# Residue replacements in an antibody Fv against a bacterial DUF5679 domain-containing protein

Target, a DUF5679 domain-containing protein from Bacteria: MIKKILAPVQAWILLQGKCVGCGRNLSGAKKVEISGSLQKVICRCSRIYVFDKRRGRYHRATFEEAGYGKN

Starting Fv, with its heavy chain (HC) and light chain (LC) each numbered sequentially: VH: QVQLVESGGGLVKPGGSLRLSCAASGFTFSRAWMSWVRQAPGKGLEWVGRIDSKLVNYTTDYAAPVKGRFTFSRDDSKNTLYLQMSSLKTEDTALYYCTTEVPKEYFFFQYDSYWGQGTLVTVSS VL: DIQMTQSPSSLSASVGDRVTITCRASQSIGDDLNWYQQKPGKAPKFLIYAASRLAGGVPSRFRGSGSGTDFTLTISSLQPEDFATYYCQQDLGDPWTFGQGTKVEIK

Co-folded model of the target and the binder:
Amino acid sequence: MIKKILAPVQAWILLQGKCVGCGRNLSGAKKVEISGSLQKVICRCSRIYVFDKRRGRYHRATFEEAGYGKN
Amino acid sequence: QVQLVESGGGLVKPGGSLRLSCAASGFTFSRAWMSWVRQAPGKGLEWVGRIDSKLVNYTTDYAAPVKGRFTFSRDDSKNTLYLQMSSLKTEDTALYYCTTEVPKEYFFFQYDSYWGQGTLVTVSS
Amino acid sequence: DIQMTQSPSSLSASVGDRVTITCRASQSIGDDLNWYQQKPGKAPKFLIYAASRLAGGVPSRFRGSGSGTDFTLTISSLQPEDFATYYCQQDLGDPWTFGQGTKVEIK
């Protein structure tokens, strides 16, 4: 219930380039290249995003994009 | 309810080694980053570095003055953060705090920062 | 590294005074700025985050403002328990950097 209500707000926050968990600007977050246009972006609060350099946009990393479950 | 308690400080000669501990309780330690911040007597606050959670493979970052001499580690099963100090210098004399944040998620994000009371390290001949 | 410069370094004030402390960042940090209060012999206490949000349990006489490079902490009516050293700190990125502190002393 609460997650469904928060999803549009979280999308808006992320469009502002901010972490949905702590509100910090993602421009200062650690970046790790994934591919030619994609970066993994790791907020200080440990939330992980993907930044698409072509579009200039962030999305929350999926479990697979974050690398969870890989050793 | 969140508590951080540092220990292991003491007097050590230049070139010596010391291991600090930070015992944590009242939050999910395994998901939290942890930092060390130090304060020399009568001086301001200086960041020493950070160790991330298991979620990002326990990555570390160190302040330039301590890089190569200090090593962070953590034991999530014991809710304990460690700082191994080596090649100590007189300028490392300080009160060492461990600190973390505990975030809460809602529309308007809230979190609190928590600090221990510190453990004193004195590096003197 | 992002340098934080506080002003003044110290001030003397009486109970009931309005106190203003400023903090300047060497480059834009958006609103990723915290304020801490530290009393002698105590750990820093989290006061304000995100430039203007009060931490839990912080009295409403404390107010933070600013964004970009220029930030202000205001105490609207100073109380006896407010005599302390105040630090600003940026947390946009590592390393964390703190202002040098502002000591608020009883007049």

All structures and changes in binding described here are computer predictions, not laboratory measurements.

## Step 1: LC G30F

The predicted grip of the LC G30F variant on the target tightens. In CDR-L1, LC Gly30 only grazes the target's Asn25, whereas phenylalanine packs against it, probably helping by covering surface that glycine cannot reach. (Residues without an HC or LC label are the target's throughout.) Elsewhere, HC Val56 gains packing on Ser46, and LC Asp32 loses a hydrogen bond to Asn25. This variant becomes the current lead.

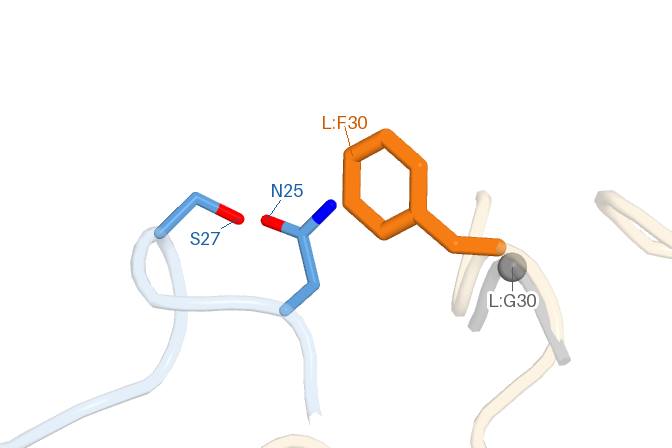
LC G30F beside Asn25 and Ser27, with the old side chain gray, the new one orange and target residues blue. These views use one predicted model apiece and draw its polar contacts as dashes; the text counts only contacts that most of the models share.

## Step 2: HC W33Y/LC D32N

When it comes to HC W33Y/LC D32N, predicted binding gets much worse. In the current lead, HC Trp33 of CDR-H1 lies against Arg44, while LC Asp32 of CDR-L1 packs on Arg24 and hydrogen-bonds to the Asn25 backbone. The variant cannot be placed reliably on the target. A smaller ring and a lost negative charge could each matter beside these arginines.

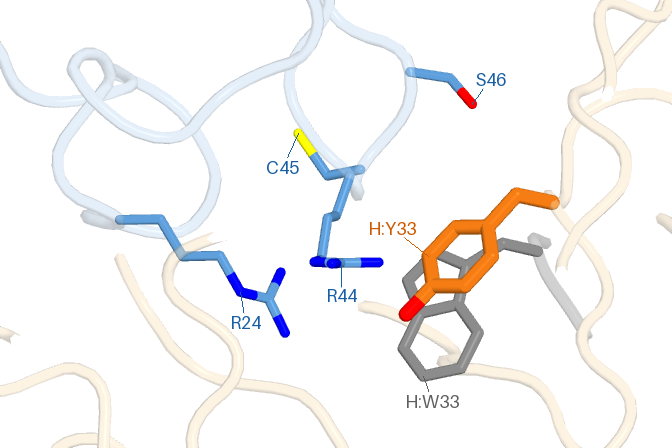
HC W33Y with the target's Arg24, Arg44 and Ser46.

## Step 3: HC D52Q

With HC D52Q, the modelled affinity for the target falls. HC Asp52 in CDR-H2 scarcely meets Arg44, while the longer glutamine hydrogen-bonds to the Arg44 backbone and to Ser46. These added bonds do not explain the decline. Perhaps a negative charge near this basic patch is worth more than they are.

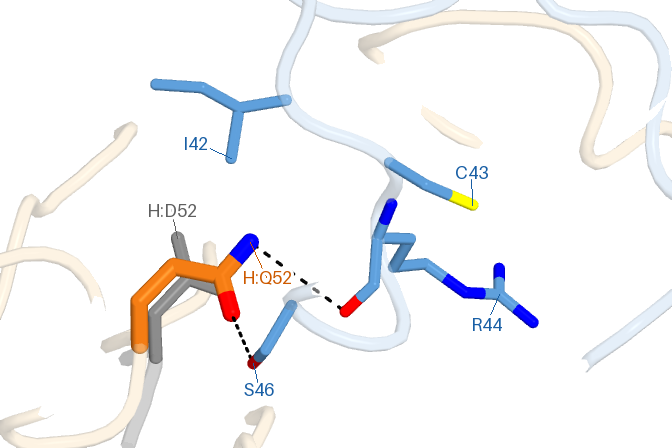
HC D52Q near the target's Ile42, Arg44 and Ser46.

## Step 4: HC D52K/HC F109L/LC G93A

For HC D52K/HC F109L/LC G93A, the prediction is a steep decline from the current lead. Beforehand, HC Phe109 in CDR-H3 covers Ile13 and the loop from Val20 to Gly23, while HC Asp52 and, in CDR-L3, LC Gly93 sit at the fringe of Arg44. No dependable bound structure emerges afterward. Lysine near arginine could be repulsive, but the three replacements cannot be separated.

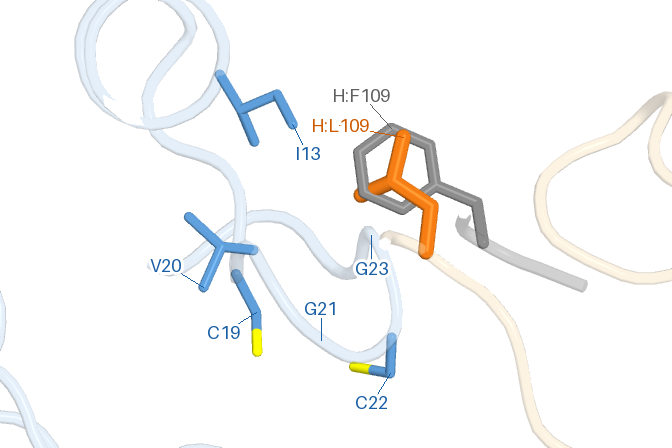
HC F109L with the target's Ile13 and Cys19 to Gly23.

## Step 5: HC F108M/LC F30I/LC D94E

HC F108M/LC F30I/LC D94E is expected to raise affinity for the target. In CDR-H3, HC Phe108 packs on Leu6, whereas methionine only brushes Val20. LC Ile30 preserves the packing on Asn25, so that contact needs no aromatic ring. In CDR-L3, LC Glu94 gives up the aspartate's salt bridge to Arg44 and just skims Gly28.

Elsewhere, salt bridges form from HC Glu101 to Arg44 and from framework HC Asp61 to Lys30. These may outweigh the losses, though no single replacement can take the credit. All three enter the current lead.

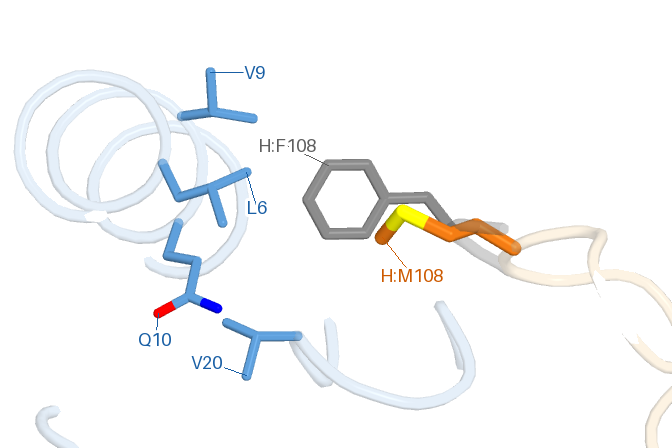
HC F108M among the target's Leu6, Val9, Gln10 and Val20.

## Step 6: HC Y106G/HC F109L

After HC Y106G/HC F109L, the binder shows a predicted gain in affinity over the current lead. HC position 106 in CDR-H3 makes no lasting target contact as either residue. HC Leu109 keeps the hydrophobic packing on Ile13 and Val20 but releases Gly21 to Gly23. LC Asp32 recovers its bond to the Asn25 backbone, and LC Asp91 its packing on Arg24.

A less bulky CDR-H3 may let the light chain settle better. Both replacements are carried forward, which suggests that leucine alone was not the problem in step 4.

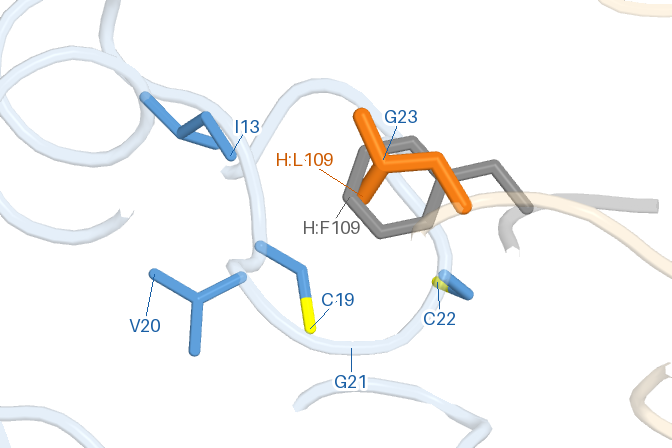
HC F109L beside the target's Ile13, Val20 and Gly21 to Gly23.

## Step 7: LC D91T

The modelled grip of the LC D91T variant loosens. LC Asp91 in CDR-L3 packs against Arg24 and Arg44, forms salt bridges with them, and hydrogen-bonds to Arg44 through its own backbone. Threonine keeps the backbone bond and hydrogen-bonds to Arg24, but a neutral hydroxyl is probably a poor substitute for a carboxylate between positive groups.

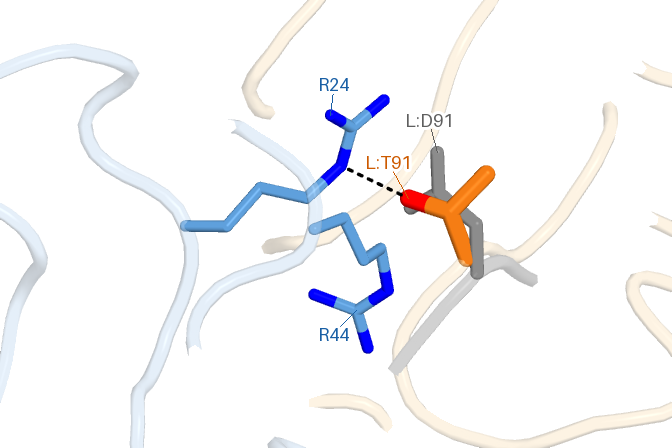
LC D91T with the target's Arg24 and Arg44.

## Step 8: HC W33Y/HC L55T/LC D32W

Turning to HC W33Y/HC L55T/LC D32W, computed binding gets far worse. HC Tyr33 still packs on Arg44. In CDR-H2, HC Leu55 rests on Ser46 and bonds through its backbone to Tyr68, whereas threonine packs on Ile48 and Tyr68 and bonds to Lys40. LC Trp32 spreads over Arg24, Gly28, Ala29 and Arg44, but loses the hydrogen bond to the Asn25 side chain.

The binder shifts on the target, and LC Asp31 loses its salt bridge to Lys18. The bulky indole may force this movement, although the other replacements could contribute.

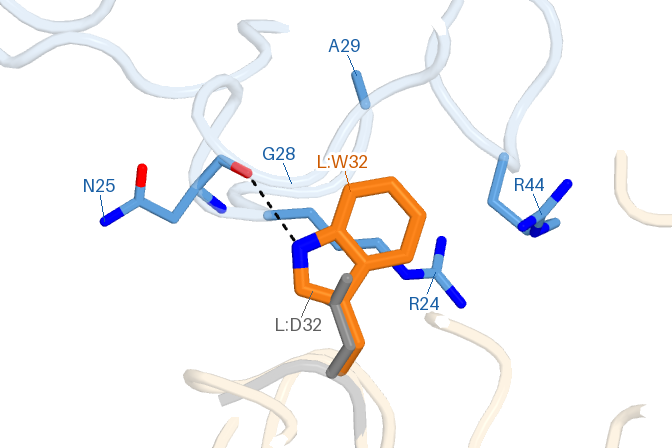
LC D32W near the target's Arg24, Asn25, Gly28 and Arg44, with the old binder superimposed on the new pose.

## Step 9: HC R50W/LC D91Y

With HC R50W/LC D91Y, predicted affinity falls sharply. HC Arg50 in CDR-H2 sits near the like charges of Lys30 and Arg44, and tryptophan exchanges that for packing on Arg44. LC Tyr91, however, retains only packing on Arg24, and HC Tyr111 loses its hold on that arginine. Given step 7, the missing carboxylate is a likely contributor and may mask any benefit from HC R50W.

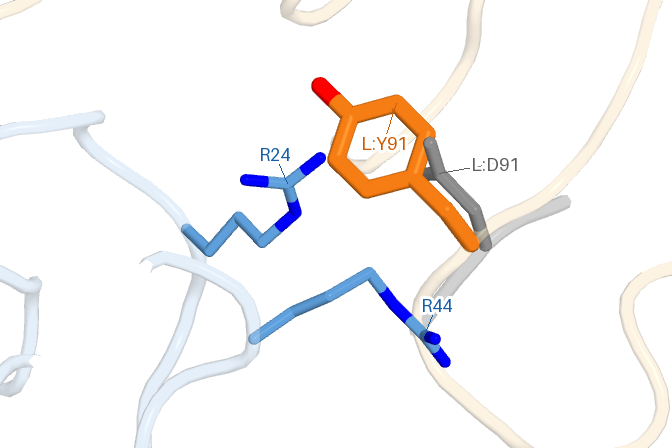
LC D91Y with the target's Arg24 and Arg44.

## Step 10: HC R31Y/HC L109R

The forecast for HC R31Y/HC L109R is a decline from the current lead. HC position 31 in CDR-H1 only skims Ser46 as either residue. HC Arg109 keeps Ile13, reaches Cys22 and Gly23, and makes a main-chain hydrogen bond with Gly21, but lets go of Val20. A charged group plausibly suits this nonpolar patch less well than leucine does.

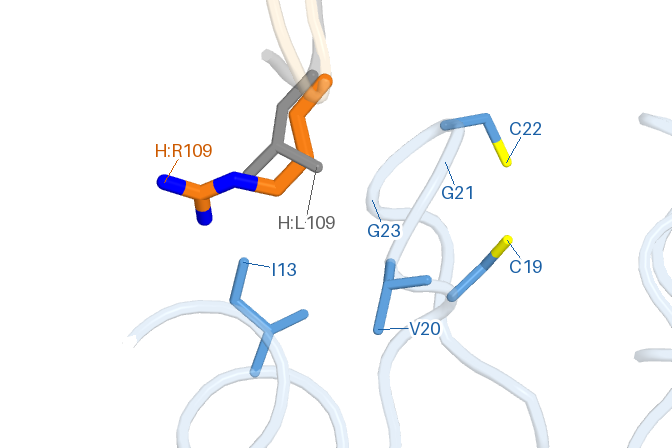
HC L109R beside the target's Ile13 and Val20 to Gly23.

## Step 11: HC L55A/LC L92S

HC L55A/LC L92S is expected to lower affinity greatly. In the current lead, HC Leu55 packs on Ser46, and LC Leu92 of CDR-L3 lies over Gly28. The variant has no trustworthy binding arrangement to inspect. Shortening both leucines presumably removes useful packing, in unknown shares.

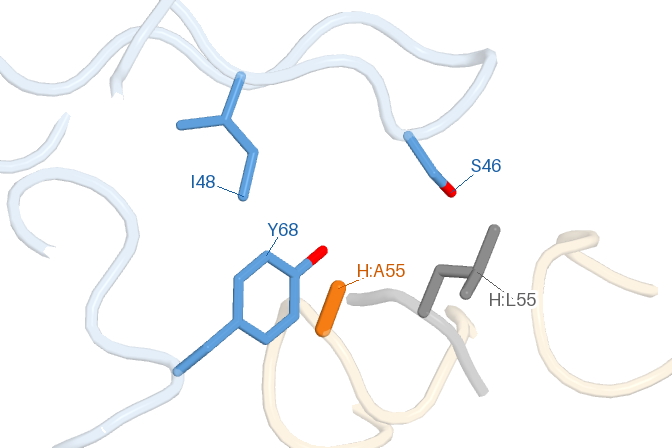
HC L55A near the target's Ser46, Ile48 and Tyr68.

## Step 12: HC D52R/LC I29V/LC L92I

After HC D52R/LC I29V/LC L92I, the binder shows a large predicted loss in affinity. HC Asp52 is only lightly in touch with Lys30, but arginine presses a like charge against it. LC position 29 in CDR-L1 remains marginal to Asn25. LC Ile92 merely grazes Ser27 and Gly28, perhaps because its branching fits less well than leucine's. Charge repulsion and looser packing could both contribute.

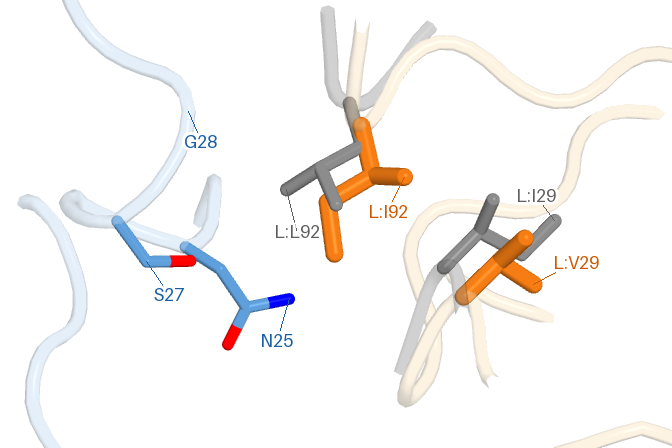
LC L92I and LC I29V near the target's Asn25, Ser27 and Gly28.

## Step 13: HC W33F/LC I30T

The computed grip of the HC W33F/LC I30T variant loosens greatly. HC Phe33 still meets Arg44, though with a smaller ring. LC Thr30 trades packing on Asn25 for a hydrogen bond, and LC Asp32 loses its bond to that residue's backbone. Both replacements reduce nonpolar surface, which may cost more than the new bond returns.

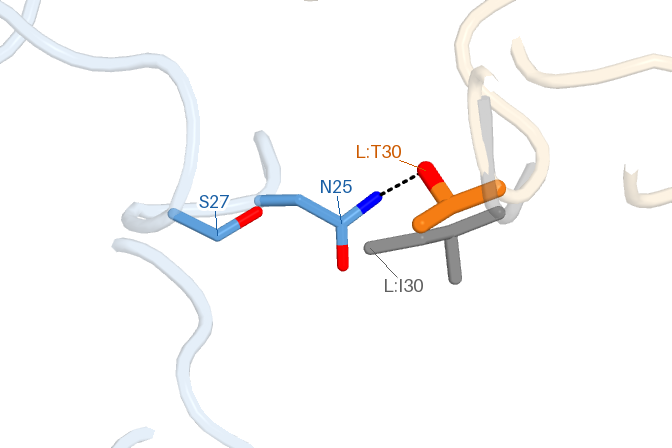
LC I30T beside the target's Asn25 and Ser27.

## Step 14: HC F107T/LC D91E/LC L92Y

As for HC F107T/LC D91E/LC L92Y, modelled binding gets much worse. HC position 107 in CDR-H3 has no persistent contact before or after. LC Glu91 keeps the salt bridge to Arg24 but loses the one to Arg44, along with its packing on the arginines. LC Tyr92 extends from Gly28 onto Asn25 and Ser27, hydrogen-bonding to the serine. That wider coverage may not compensate for a displaced carboxylate.

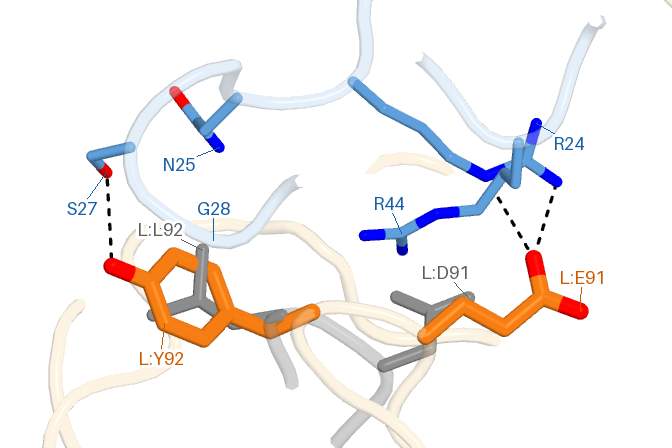
LC L92Y and LC D91E among the target's Arg24, Asn25, Ser27, Gly28 and Arg44.

## Step 15: LC D91E/LC E94P

With LC D91E/LC E94P, expected affinity falls steeply. Here LC Glu91 bridges to both arginines, but loses its packing on Arg24 and its backbone bond to Arg44. LC Glu94 has no stable contact, and proline only brushes Gly28. HC Ser53, HC Leu55 and HC Val56 all lose contact with Ser46. The longer acid or the rigid proline may unsettle the fit despite the retained salt bridges.

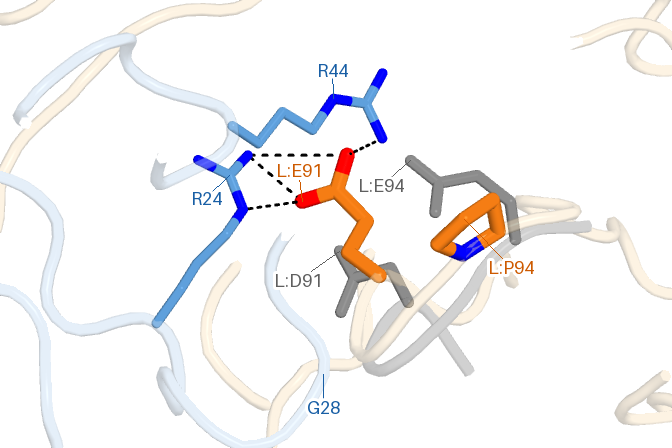
LC D91E and LC E94P with the target's Arg24, Gly28 and Arg44.

## Step 16: LC D91N

The prediction for LC D91N is a marked decline from the current lead. Asparagine nearly matches aspartate in shape, yet it keeps only the packing on Arg24, losing the salt bridges and the backbone bond to Arg44. LC Glu94 picks up a salt bridge to Arg44 without rescuing the result. This single replacement strongly suggests that the charge at LC position 91 matters.

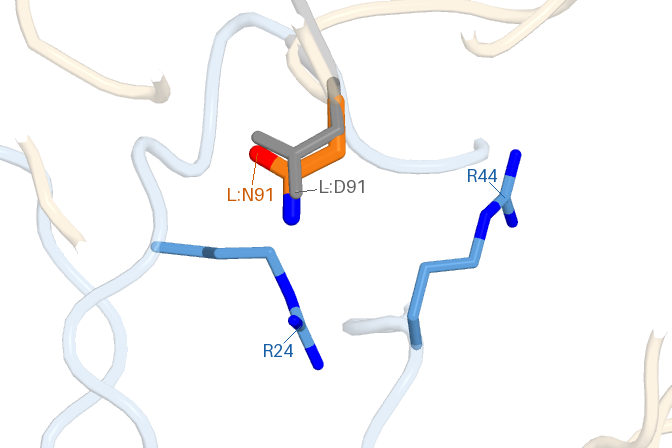
LC D91N with the target's Arg24 and Arg44.

## Step 17: HC W33S/LC D91E/LC L92G

HC W33S/LC D91E/LC L92G is expected to lower affinity substantially. HC Ser33 hardly reaches Arg44, and LC Gly92 hardly reaches Gly28, where the original side chains pack. LC Glu91 retains the salt bridges but not the aspartate's packing or backbone bond. Charge pairing seems insufficient once the surrounding packing is gone.

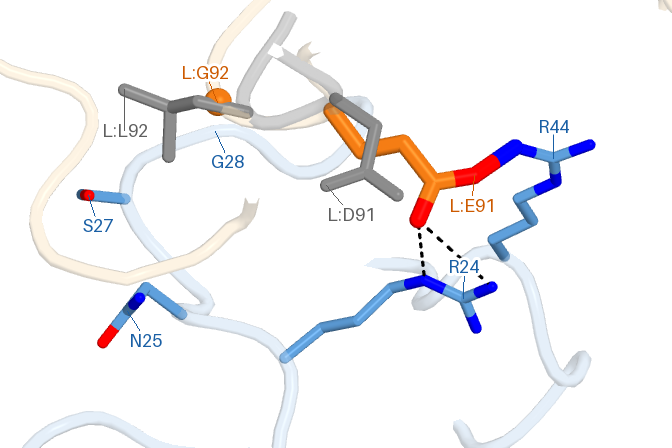
LC D91E and LC L92G near the target's Arg24, Gly28 and Arg44.

## The resulting design

The best design is the one from step 6, carrying HC Y106G/HC F108M/HC F109L/LC G30I/LC D94E. It is predicted to bind far better than the starting Fv, with moderate confidence in the modelled interface.

Its sequence: VH: QVQLVESGGGLVKPGGSLRLSCAASGFTFSRAWMSWVRQAPGKGLEWVGRIDSKLVNYTTDYAAPVKGRFTFSRDDSKNTLYLQMSSLKTEDTALYYCTTEVPKEGFMLQYDSYWGQGTLVTVSS VL: DIQMTQSPSSLSASVGDRVTITCRASQSIIDDLNWYQQKPGKAPKFLIYAASRLAGGVPSRFRGSGSGTDFTLTISSLQPEDFATYYCQQDLGEPWTFGQGTKVEIK

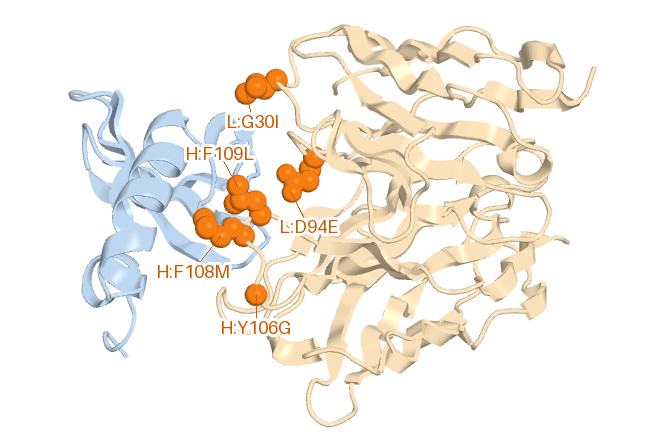
The whole final complex, with the target pale blue, the binder pale orange and side chains that differ from the start as orange spheres.

## What this target wants from a binder

The predictions favor acidic side chains facing the target's basic loops. The clearest case is LC Asp91 between Arg24 and Arg44: neutral replacements fare worse, and so does every combination containing glutamate there. HC Glu101 also pairs with Arg24, LC Asp31 with Lys18, and HC Asp61 with Lys30. HC position 52 favors aspartate despite little direct contact.

Around these charges, the models favor close packing. HC Trp33 and LC Trp96 lie against Arg44, and HC Tyr111 against Arg24. LC Asp32 hydrogen-bonds to Asn25, while LC position 30 does well with a hydrophobic side chain on that residue. LC Leu92 covers Gly28, and HC Leu55 and HC Val56 cover Ser46. HC Met108 packs on Val9 and Gln10, and HC Leu109 on Ile13 and Val20.

Above all, the predictions argue against removing the charge at LC position 91 or HC position 52. On the weaker evidence of combined replacements, they also disfavor positive charge at HC positions 52 and 109, smaller residues at HC positions 33 and 55, and replacing LC Asp32 or LC Leu92. Extra hydrogen bonds or wider contact do not by themselves bring better predicted binding.